# Fitting a helical minibinder to an ABM domain

How can a pair of helices cover hydrophobic side chains while also satisfying the exposed backbone and polar groups around them? That is the problem posed by this site on an ABM domain-containing protein from Actinomycetes, where a loop, helices and strands meet.

Target sequence: MAFIQIIEGRTSHFDEMKALTEEFEGQDLGGHTLRRSIRTRDRDDPSRFMVIVFFDSYESAMENSNLPETNEFSQKMMALVDGPPTFHNLDVVEDKTF

Starting binder: MSELEEKLEEAKAIKKIKEEIQEPYDEKVEEVEKILDSGDPSPESKKRYKKLMGTIFVMQKKLNMLQMKIVELEREIEELLQ

This is the structural model for those sequences.
């Protein structure tokens, strides 16, 4: 079953987060387990962000989260967020394009 | 013990472990929030913040994994009850 993780938080270091994410995506790591990533910034509160990450399954997401490179990326990212982010772990029950 | 009873016992045990991790996790989140609210720019405060955020990350991963095991077990229990 397709799986989505939403990572929600605040940052005063948005440009650094973007650069770090781009550096990580330039590596070969995320390409196999990570299907899609959408990075957003709240229009009404520019310090608020959500990252929507798509995986083929919950198991794929768990494999990705256990990779040493993903752990290292996540540790660097934790230094750039203002407080602990919230993680939403979501099974995709319906996916439509109109 | 039946397969159903074993899965029920396993789910109960995992929920207990999750509760035991949740409490110190909440305490560390509260501590980080206090550091943020203080606005203290000192190197000591920044170092403490960074350390706490790393610990919180590890605890978040473990709490997520335990919750997902509970969900999977509950699905298996539902299948056995059919």
């Amino acid at each position: 079953m397709a799986f989505i993780q939403i990572i929600e938080g605040r940052t005063s270091h948005f440009d650094e987060m973007k650069a770090l994410t781009e550096e990580f995506e330039g590596q070969d790591l995320g390409g196999h387990t990570l299907r899609r990533s959408i990075r957003t910034r709240d229009r009404d509160d520019p310090s608020r962000f959500m990252v929507i990450v798509f995986f083929d399954s919950y198991e794929s997401a768990m494999e990705n989260s256990n990779l040493p490179e993903t752990n290292e990326f996540s540790q660097k990212m934790m230094a750039l967020v203002d407080g602990p982010p919230t993680f939403h772990n979501l099974d995709v029950v319906e996916d439509k394009t109109f | 013990m039946s397969e159903l009873e074993e899965k029920l016992e396993e789910a109960k045990a995992i929920k207990k472990i999750k509760e035991e991790i949740q409490e110190p996790y909440d305490e560390k989140v509260e501590e980080v929030e206090k550091i943020l609210d203080s606005g203290d720019p000192s190197p000591e405060s920044k170092k403490r913040y960074k350390k706490l955020m790393g610990t919180i990350f590890v605890m978040q991963k473990k709490l997520n994994m335990l919750q997902m095991k509970i969900v999977e077990l509950e699905r298996e229990i539902e299948e056995l009850l059919q």

All structures and outcomes here come from computational prediction, and none is measured.

At the start, binder residues V29, V32, M53 and I56 gather around P84 in the target's loop, while binder Y49 and Q60 hydrogen-bond to that loop's backbone. The binder's second helix runs on across the target's helices and strands, reaching a salt bridge between its R75 and target D91.

Each variant edits the baseline, meaning the best binder so far, and is compared with it.

## The loop and its surroundings

What does V32N, in the binder's first helix, do?

Result: It underperforms in silico and is dropped. Valine rests against target P84, whereas asparagine only grazes target G83 and P84. A polar amide is probably a poorer partner for the proline's hydrocarbon ring.

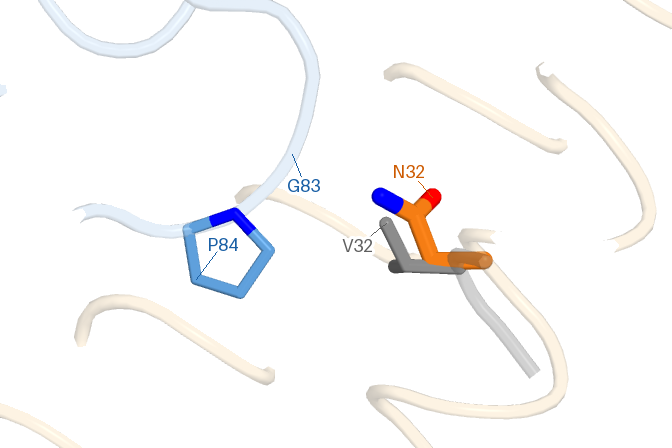
V32N beside target G83 and P84, with the old side chain in gray, the new one in orange and target residues in blue. Only one of the repeated predictions is pictured each time, with dashes for its possible hydrogen bonds; the text goes by what most predictions agree on, which may be fewer bonds.

How does G54N, in the second helix, fare?

Result: The modelled interface improves, and G54N enters the baseline. Glycine only brushes target Q75 and asparagine has no consistent partner, so contacts do not explain the gain. Replacing a flexible glycine may steady the helix.

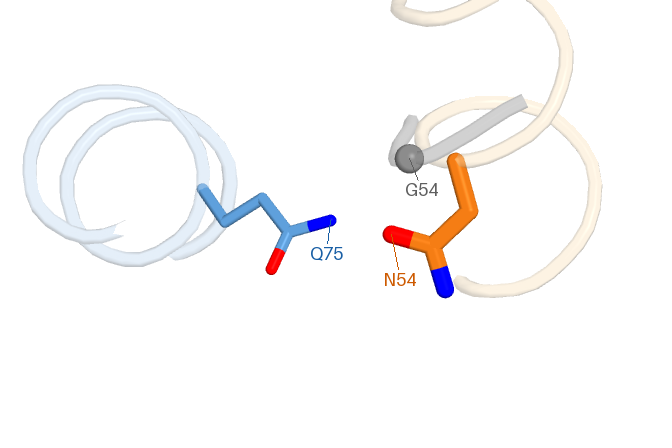
G54N near target Q75.

What follows from E20K, in the first helix?

Result: Predicted binding is about the same, and the baseline keeps E20. Neither side chain engages the target, which probably explains why reversing the charge matters so little.

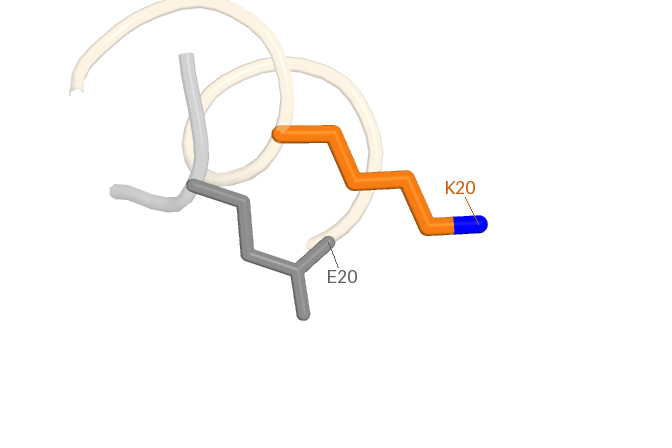
E20K, with no target residue close enough to draw.

## The middle of the binding face

What happens with Q60W, in the second helix?

Result: The edit is predicted to impair binding and is not kept. Glutamine lies against target F87 and hydrogen-bonds to the backbone of target P85. Tryptophan keeps only the F87 contact, and its bulky ring may fit poorly here while offering nothing in return for the lost bond.

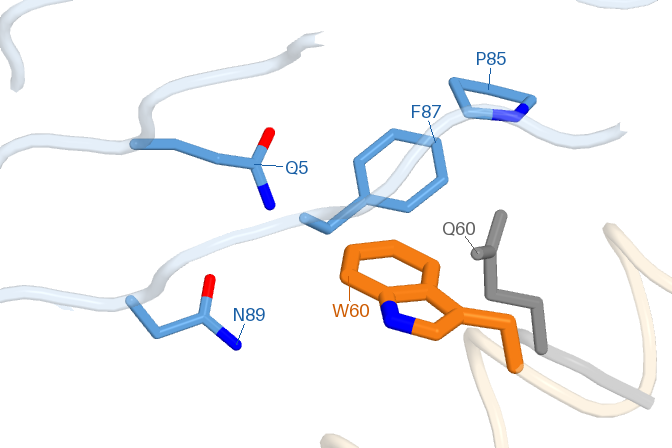
Q60W among target Q5, P85, F87 and N89.

How does the second helix respond to M53S/K61Q/E72M?

Result: The modelled interface deteriorates sharply, and the baseline stands. In that baseline, binder M53 covers target M78, G83 and P84, binder K61 hydrogen-bonds to target N71 and the backbone of target S65, and binder E72 sits near target E59. The variant cannot be placed reliably, so its contacts are unknown. Losing methionine's hydrophobic cover is a plausible cause, but no single edit can be blamed.

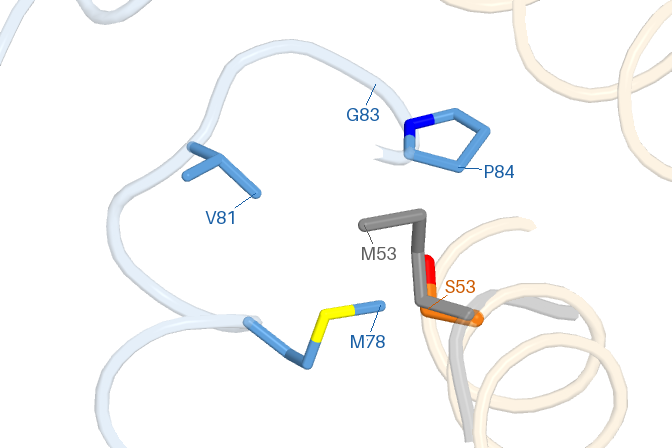
M53S with target M78, V81, G83 and P84, the variant laid onto the earlier design's pose.

What comes of I56V/F57W/Q60A, in the same helix?

Result: This variant outperforms the baseline in silico, and all three edits carry forward. Binder V56 retains isoleucine's contact with target P84. Binder F57 touches target S74, Q75 and M78, while its replacement spans target S74, M78, P85 and F87. Binder A60 gives up glutamine's backbone bond and hardly reaches target F87.

The larger ring thus meets the two target residues that glutamine had contacted, suggesting that alanine makes room for it. Elsewhere, binder M65 gains target M62 and S65, and binder M53 leaves target P84. The credit belongs to the edits as a group.

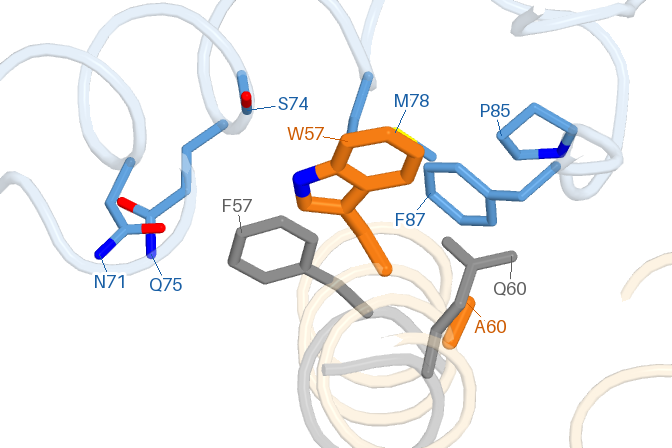
F57W and Q60A with target N71, S74, Q75, M78, P85 and F87.

What is the effect of Y49F/W57F/E72R, spread along the second helix?

Result: The combination is predicted to be very harmful and is discarded. It removes the hydroxyl through which binder Y49 bonds to the backbone of target V81 and G83, shrinks the ring lying against target M78, and reverses a charge beside target Y58 and E59. No trustworthy binding arrangement emerges, and the three effects cannot be separated.

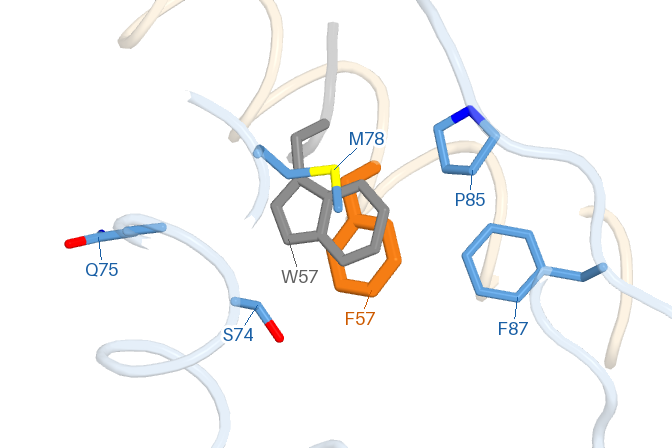
W57F with target S74, Q75, M78, P85 and F87.

## The strands and the loop

How does R75K, far along the second helix, compare?

Result: It is predicted to be harmless but no better, so arginine stays. Both residues form a salt bridge with target D91, suggesting that either positive group serves.

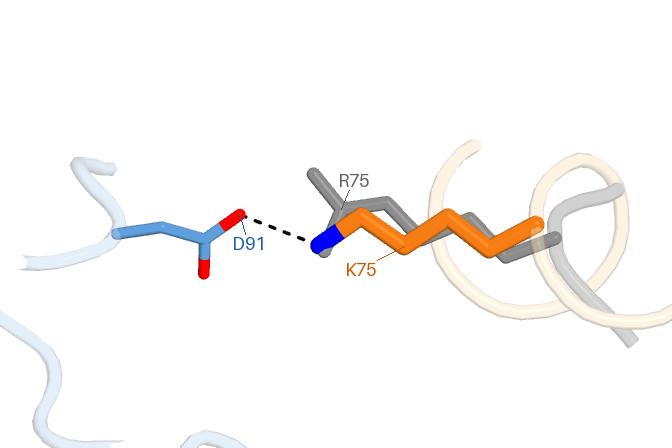
R75K beside target D91.

What does N64D do in the second helix?

Result: The variant underperforms in silico and is set aside. Asparagine rests on target F87 and hydrogen-bonds to target N89. Aspartate keeps both interactions and adds a bond to target Q5, so the contacts alone do not explain the decline. Partly burying a charge beside an aromatic ring may cost more than the extra bond returns.

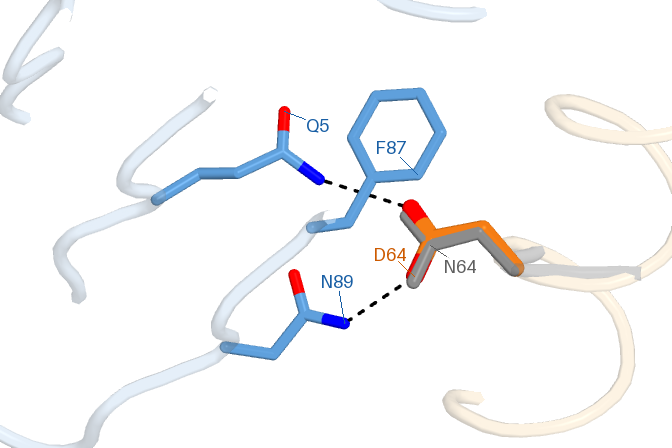
N64D with target Q5, F87 and N89.

What about L36N, in the first helix?

Result: The modelled interface fares about equally, and leucine is retained. Either side chain only skims target D82 and G83. Binder W57 trades target F87 for V81, and binder A60 meets target P85, with no net benefit.

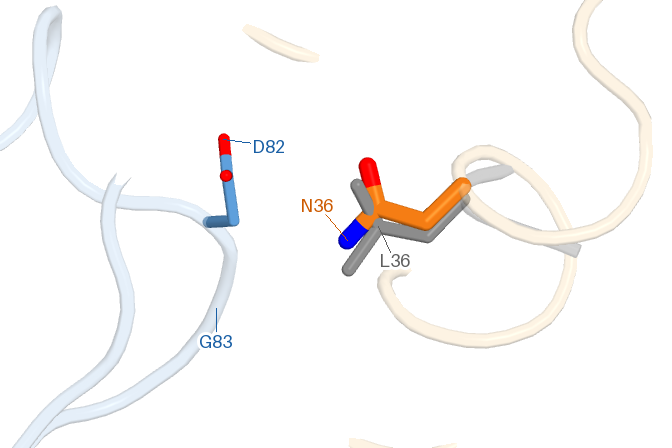
L36N near target D82 and G83.

How does V29A, also in the first helix, turn out?

Result: It is predicted to improve binding and joins the baseline. Alanine largely gives up valine's contact with target P84, but binder Y25 and M53 now settle against that proline, and binder N54 reaches target M78. The smaller side chain may let the helices seat differently. That appears to outweigh binder W57 losing target F87 and binder K61 losing its bond to target N71.

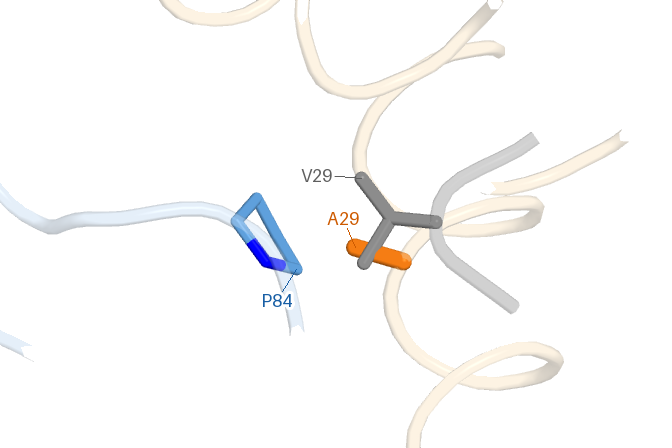
V29A beside target P84.

What follows from N64Q, in the second helix?

Result: The modelled interface deteriorates, so asparagine stays. Glutamine keeps the same contact with target F87 and a hydrogen bond to target N89. Nearby, however, binder K61 exchanges its bond to target S74 for bonds to target N71 and the backbone of target S65. The extra methylene may nudge the local fit.

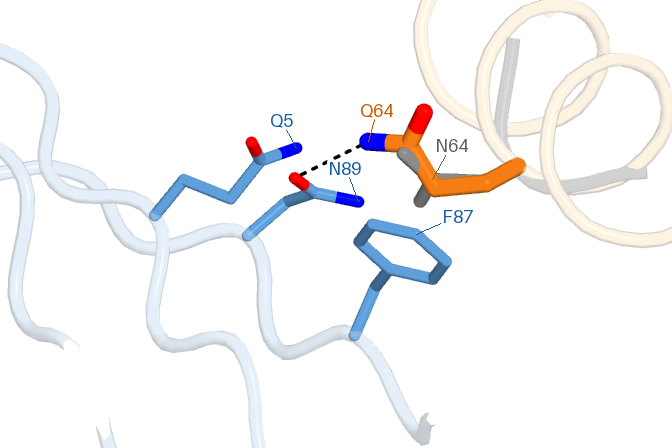
N64Q with target Q5, F87 and N89.

What happens with Y49H, early in the second helix?

Result: Predicted binding holds level, and the baseline keeps tyrosine. Histidine replaces the bonds to the backbone of target V81 and G83 with one to the backbone of target D82, against which it also rests. Contacts shift around the loop: binder A29 and V32 take over target P84 from binder Y25 and M53, and binder E33 forms a salt bridge with target R10. The loop seems to accept more than one way of bonding to its backbone.

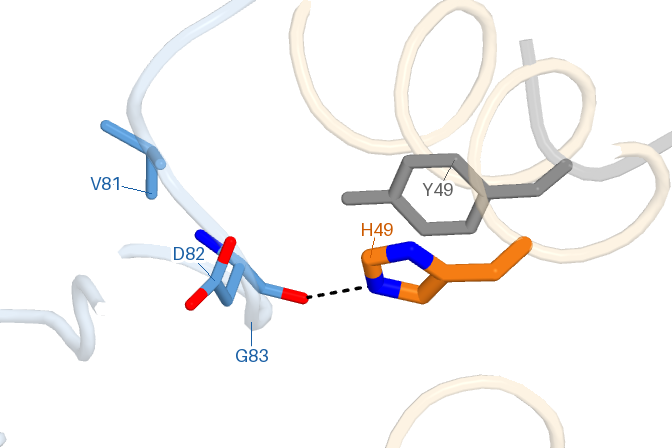
Y49H with target V81, D82 and G83.

How does E33K fare in the first helix?

Result: It is neutral in silico and is not adopted. The baseline's glutamate only brushes target G83 and P84, and lysine finds no lasting partner, so there is apparently little to lose.

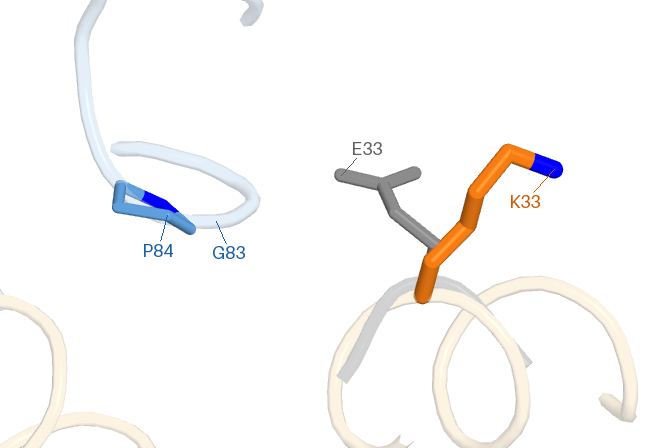
E33K near target G83 and P84.

What does Y49W do in the second helix?

Result: This edit is predicted to impair binding, and tyrosine remains. Tryptophan leans on target D82 but does not replace the bonds to the backbone of target V81 and G83. Since histidine keeps a backbone bond and is tolerated, hydrogen bonding probably matters more here than ring size.

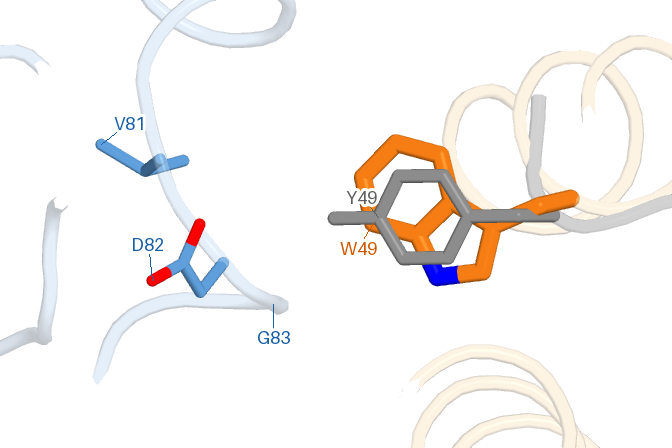
Y49W with target V81, D82 and G83.

## The target's helical flank and the binder's outer surface

What is the effect of E72I, in the second helix?

Result: The variant underperforms by a wide margin in silico and is rejected. Glutamate lies against target Y58, close to the like charge of target E59. Isoleucine removes that apparent repulsion and touches target Y58, E59 and M62, although binder M68 loses target N89. These contacts do not readily explain so large a drop. The position may need a polar side chain, or the new packing may pull the helix from a better seat.

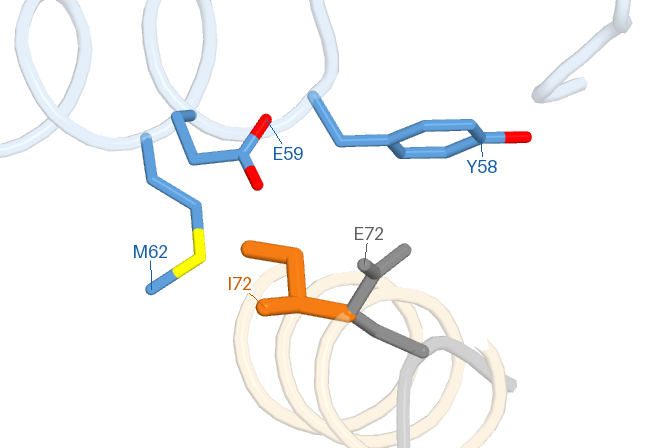
E72I with target Y58, E59 and M62.

What comes of E23A, in the first helix?

Result: Predicted binding scarcely changes, and the edit is left out. Neither residue holds a contact with the target, and both are generally comfortable in a helix.

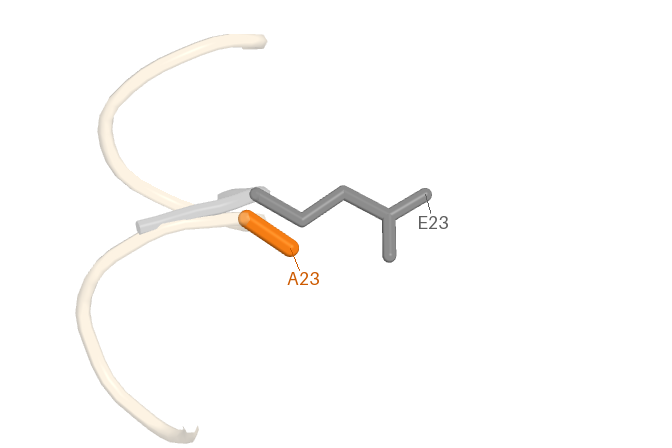
E23A, with no target residue near enough to show.

How does E9L, earlier in that helix, compare?

Result: It matches the baseline in silico, so glutamate stays. The position engages the target neither before nor after, leaving the added hydrophobic surface without a partner there.

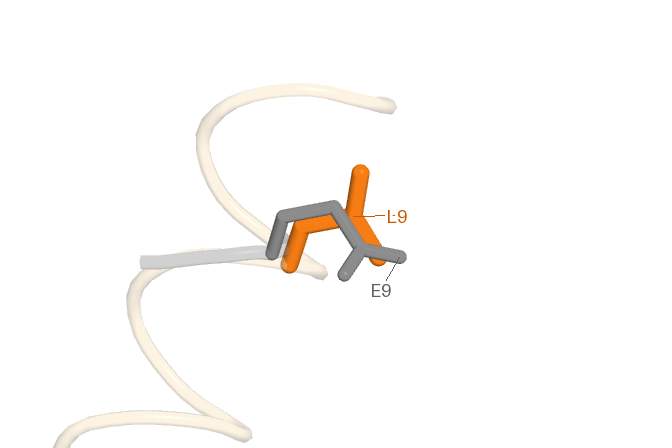
E9L, with no target residue within drawing range.

What about M65K, in the second helix?

Result: The edit is predicted to be neither helpful nor harmful, and methionine is kept. Methionine lies against target M62 and S65. Lysine leaves M62 but stays against S65, hydrogen-bonding to its backbone and to target N66. Polar bonds seem to offset the lost hydrophobic contact.

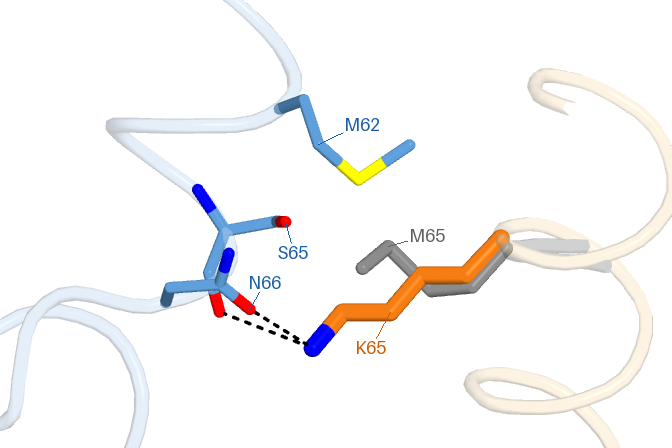
M65K with target M62, S65 and N66.

## The whole interface

The best design carries V29A/G54N/I56V/F57W/Q60A. It far outperforms the starting binder in silico, and its interface is predicted with confidence.

Final binder: MSELEEKLEEAKAIKKIKEEIQEPYDEKAEEVEKILDSGDPSPESKKRYKKLMNTVWVMAKKLNMLQMKIVELEREIEELLQ

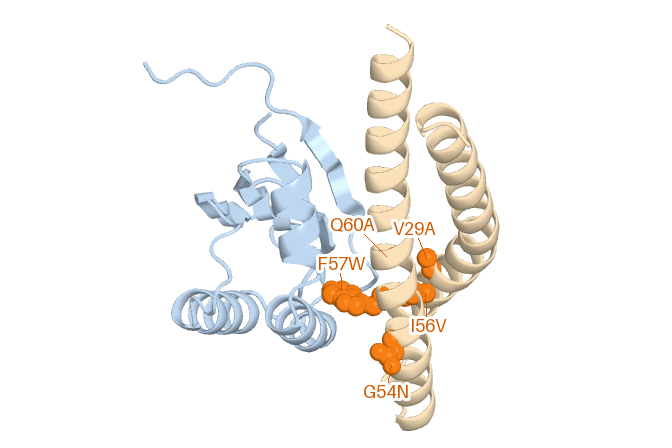
The final complex, with the target in pale blue, the binder in pale orange and side chains that differ from the start as orange spheres.

What does this target want from a binder?

At the loop, the predictions favor hydrophobic cover for target P84, supplied by binder Y25, M53 and V56, with a small residue at binder position 29 and valine over asparagine at 32. Binder position 49 does best with a ring that hydrogen-bonds to the loop backbone, either tyrosine or histidine.

In the middle, they favor binder W57 together with V56 and a small A60. In the final model, that tryptophan bonds to target S74 and nestles among target M77, M78, V81 and P85. Asparagine is preferred to glycine at binder position 54.

Toward the strands, they favor a short, neutral amide at binder position 64, against target F87 and N89. Binder M68 covers target F3, Y58, M62 and N89, though no variant tests it. Arginine and lysine serve equally at binder position 75, opposite target D91, as do methionine and lysine at binder position 65.

The predictions argue against tryptophan at binder positions 49 and 60, a negative charge or extra length at 64, and isoleucine at 72. Every variant that replaces binder E72 fares far worse, though only E72I isolates that position. On this surface, an added contact or a removed charge clash does not by itself mean better predicted binding.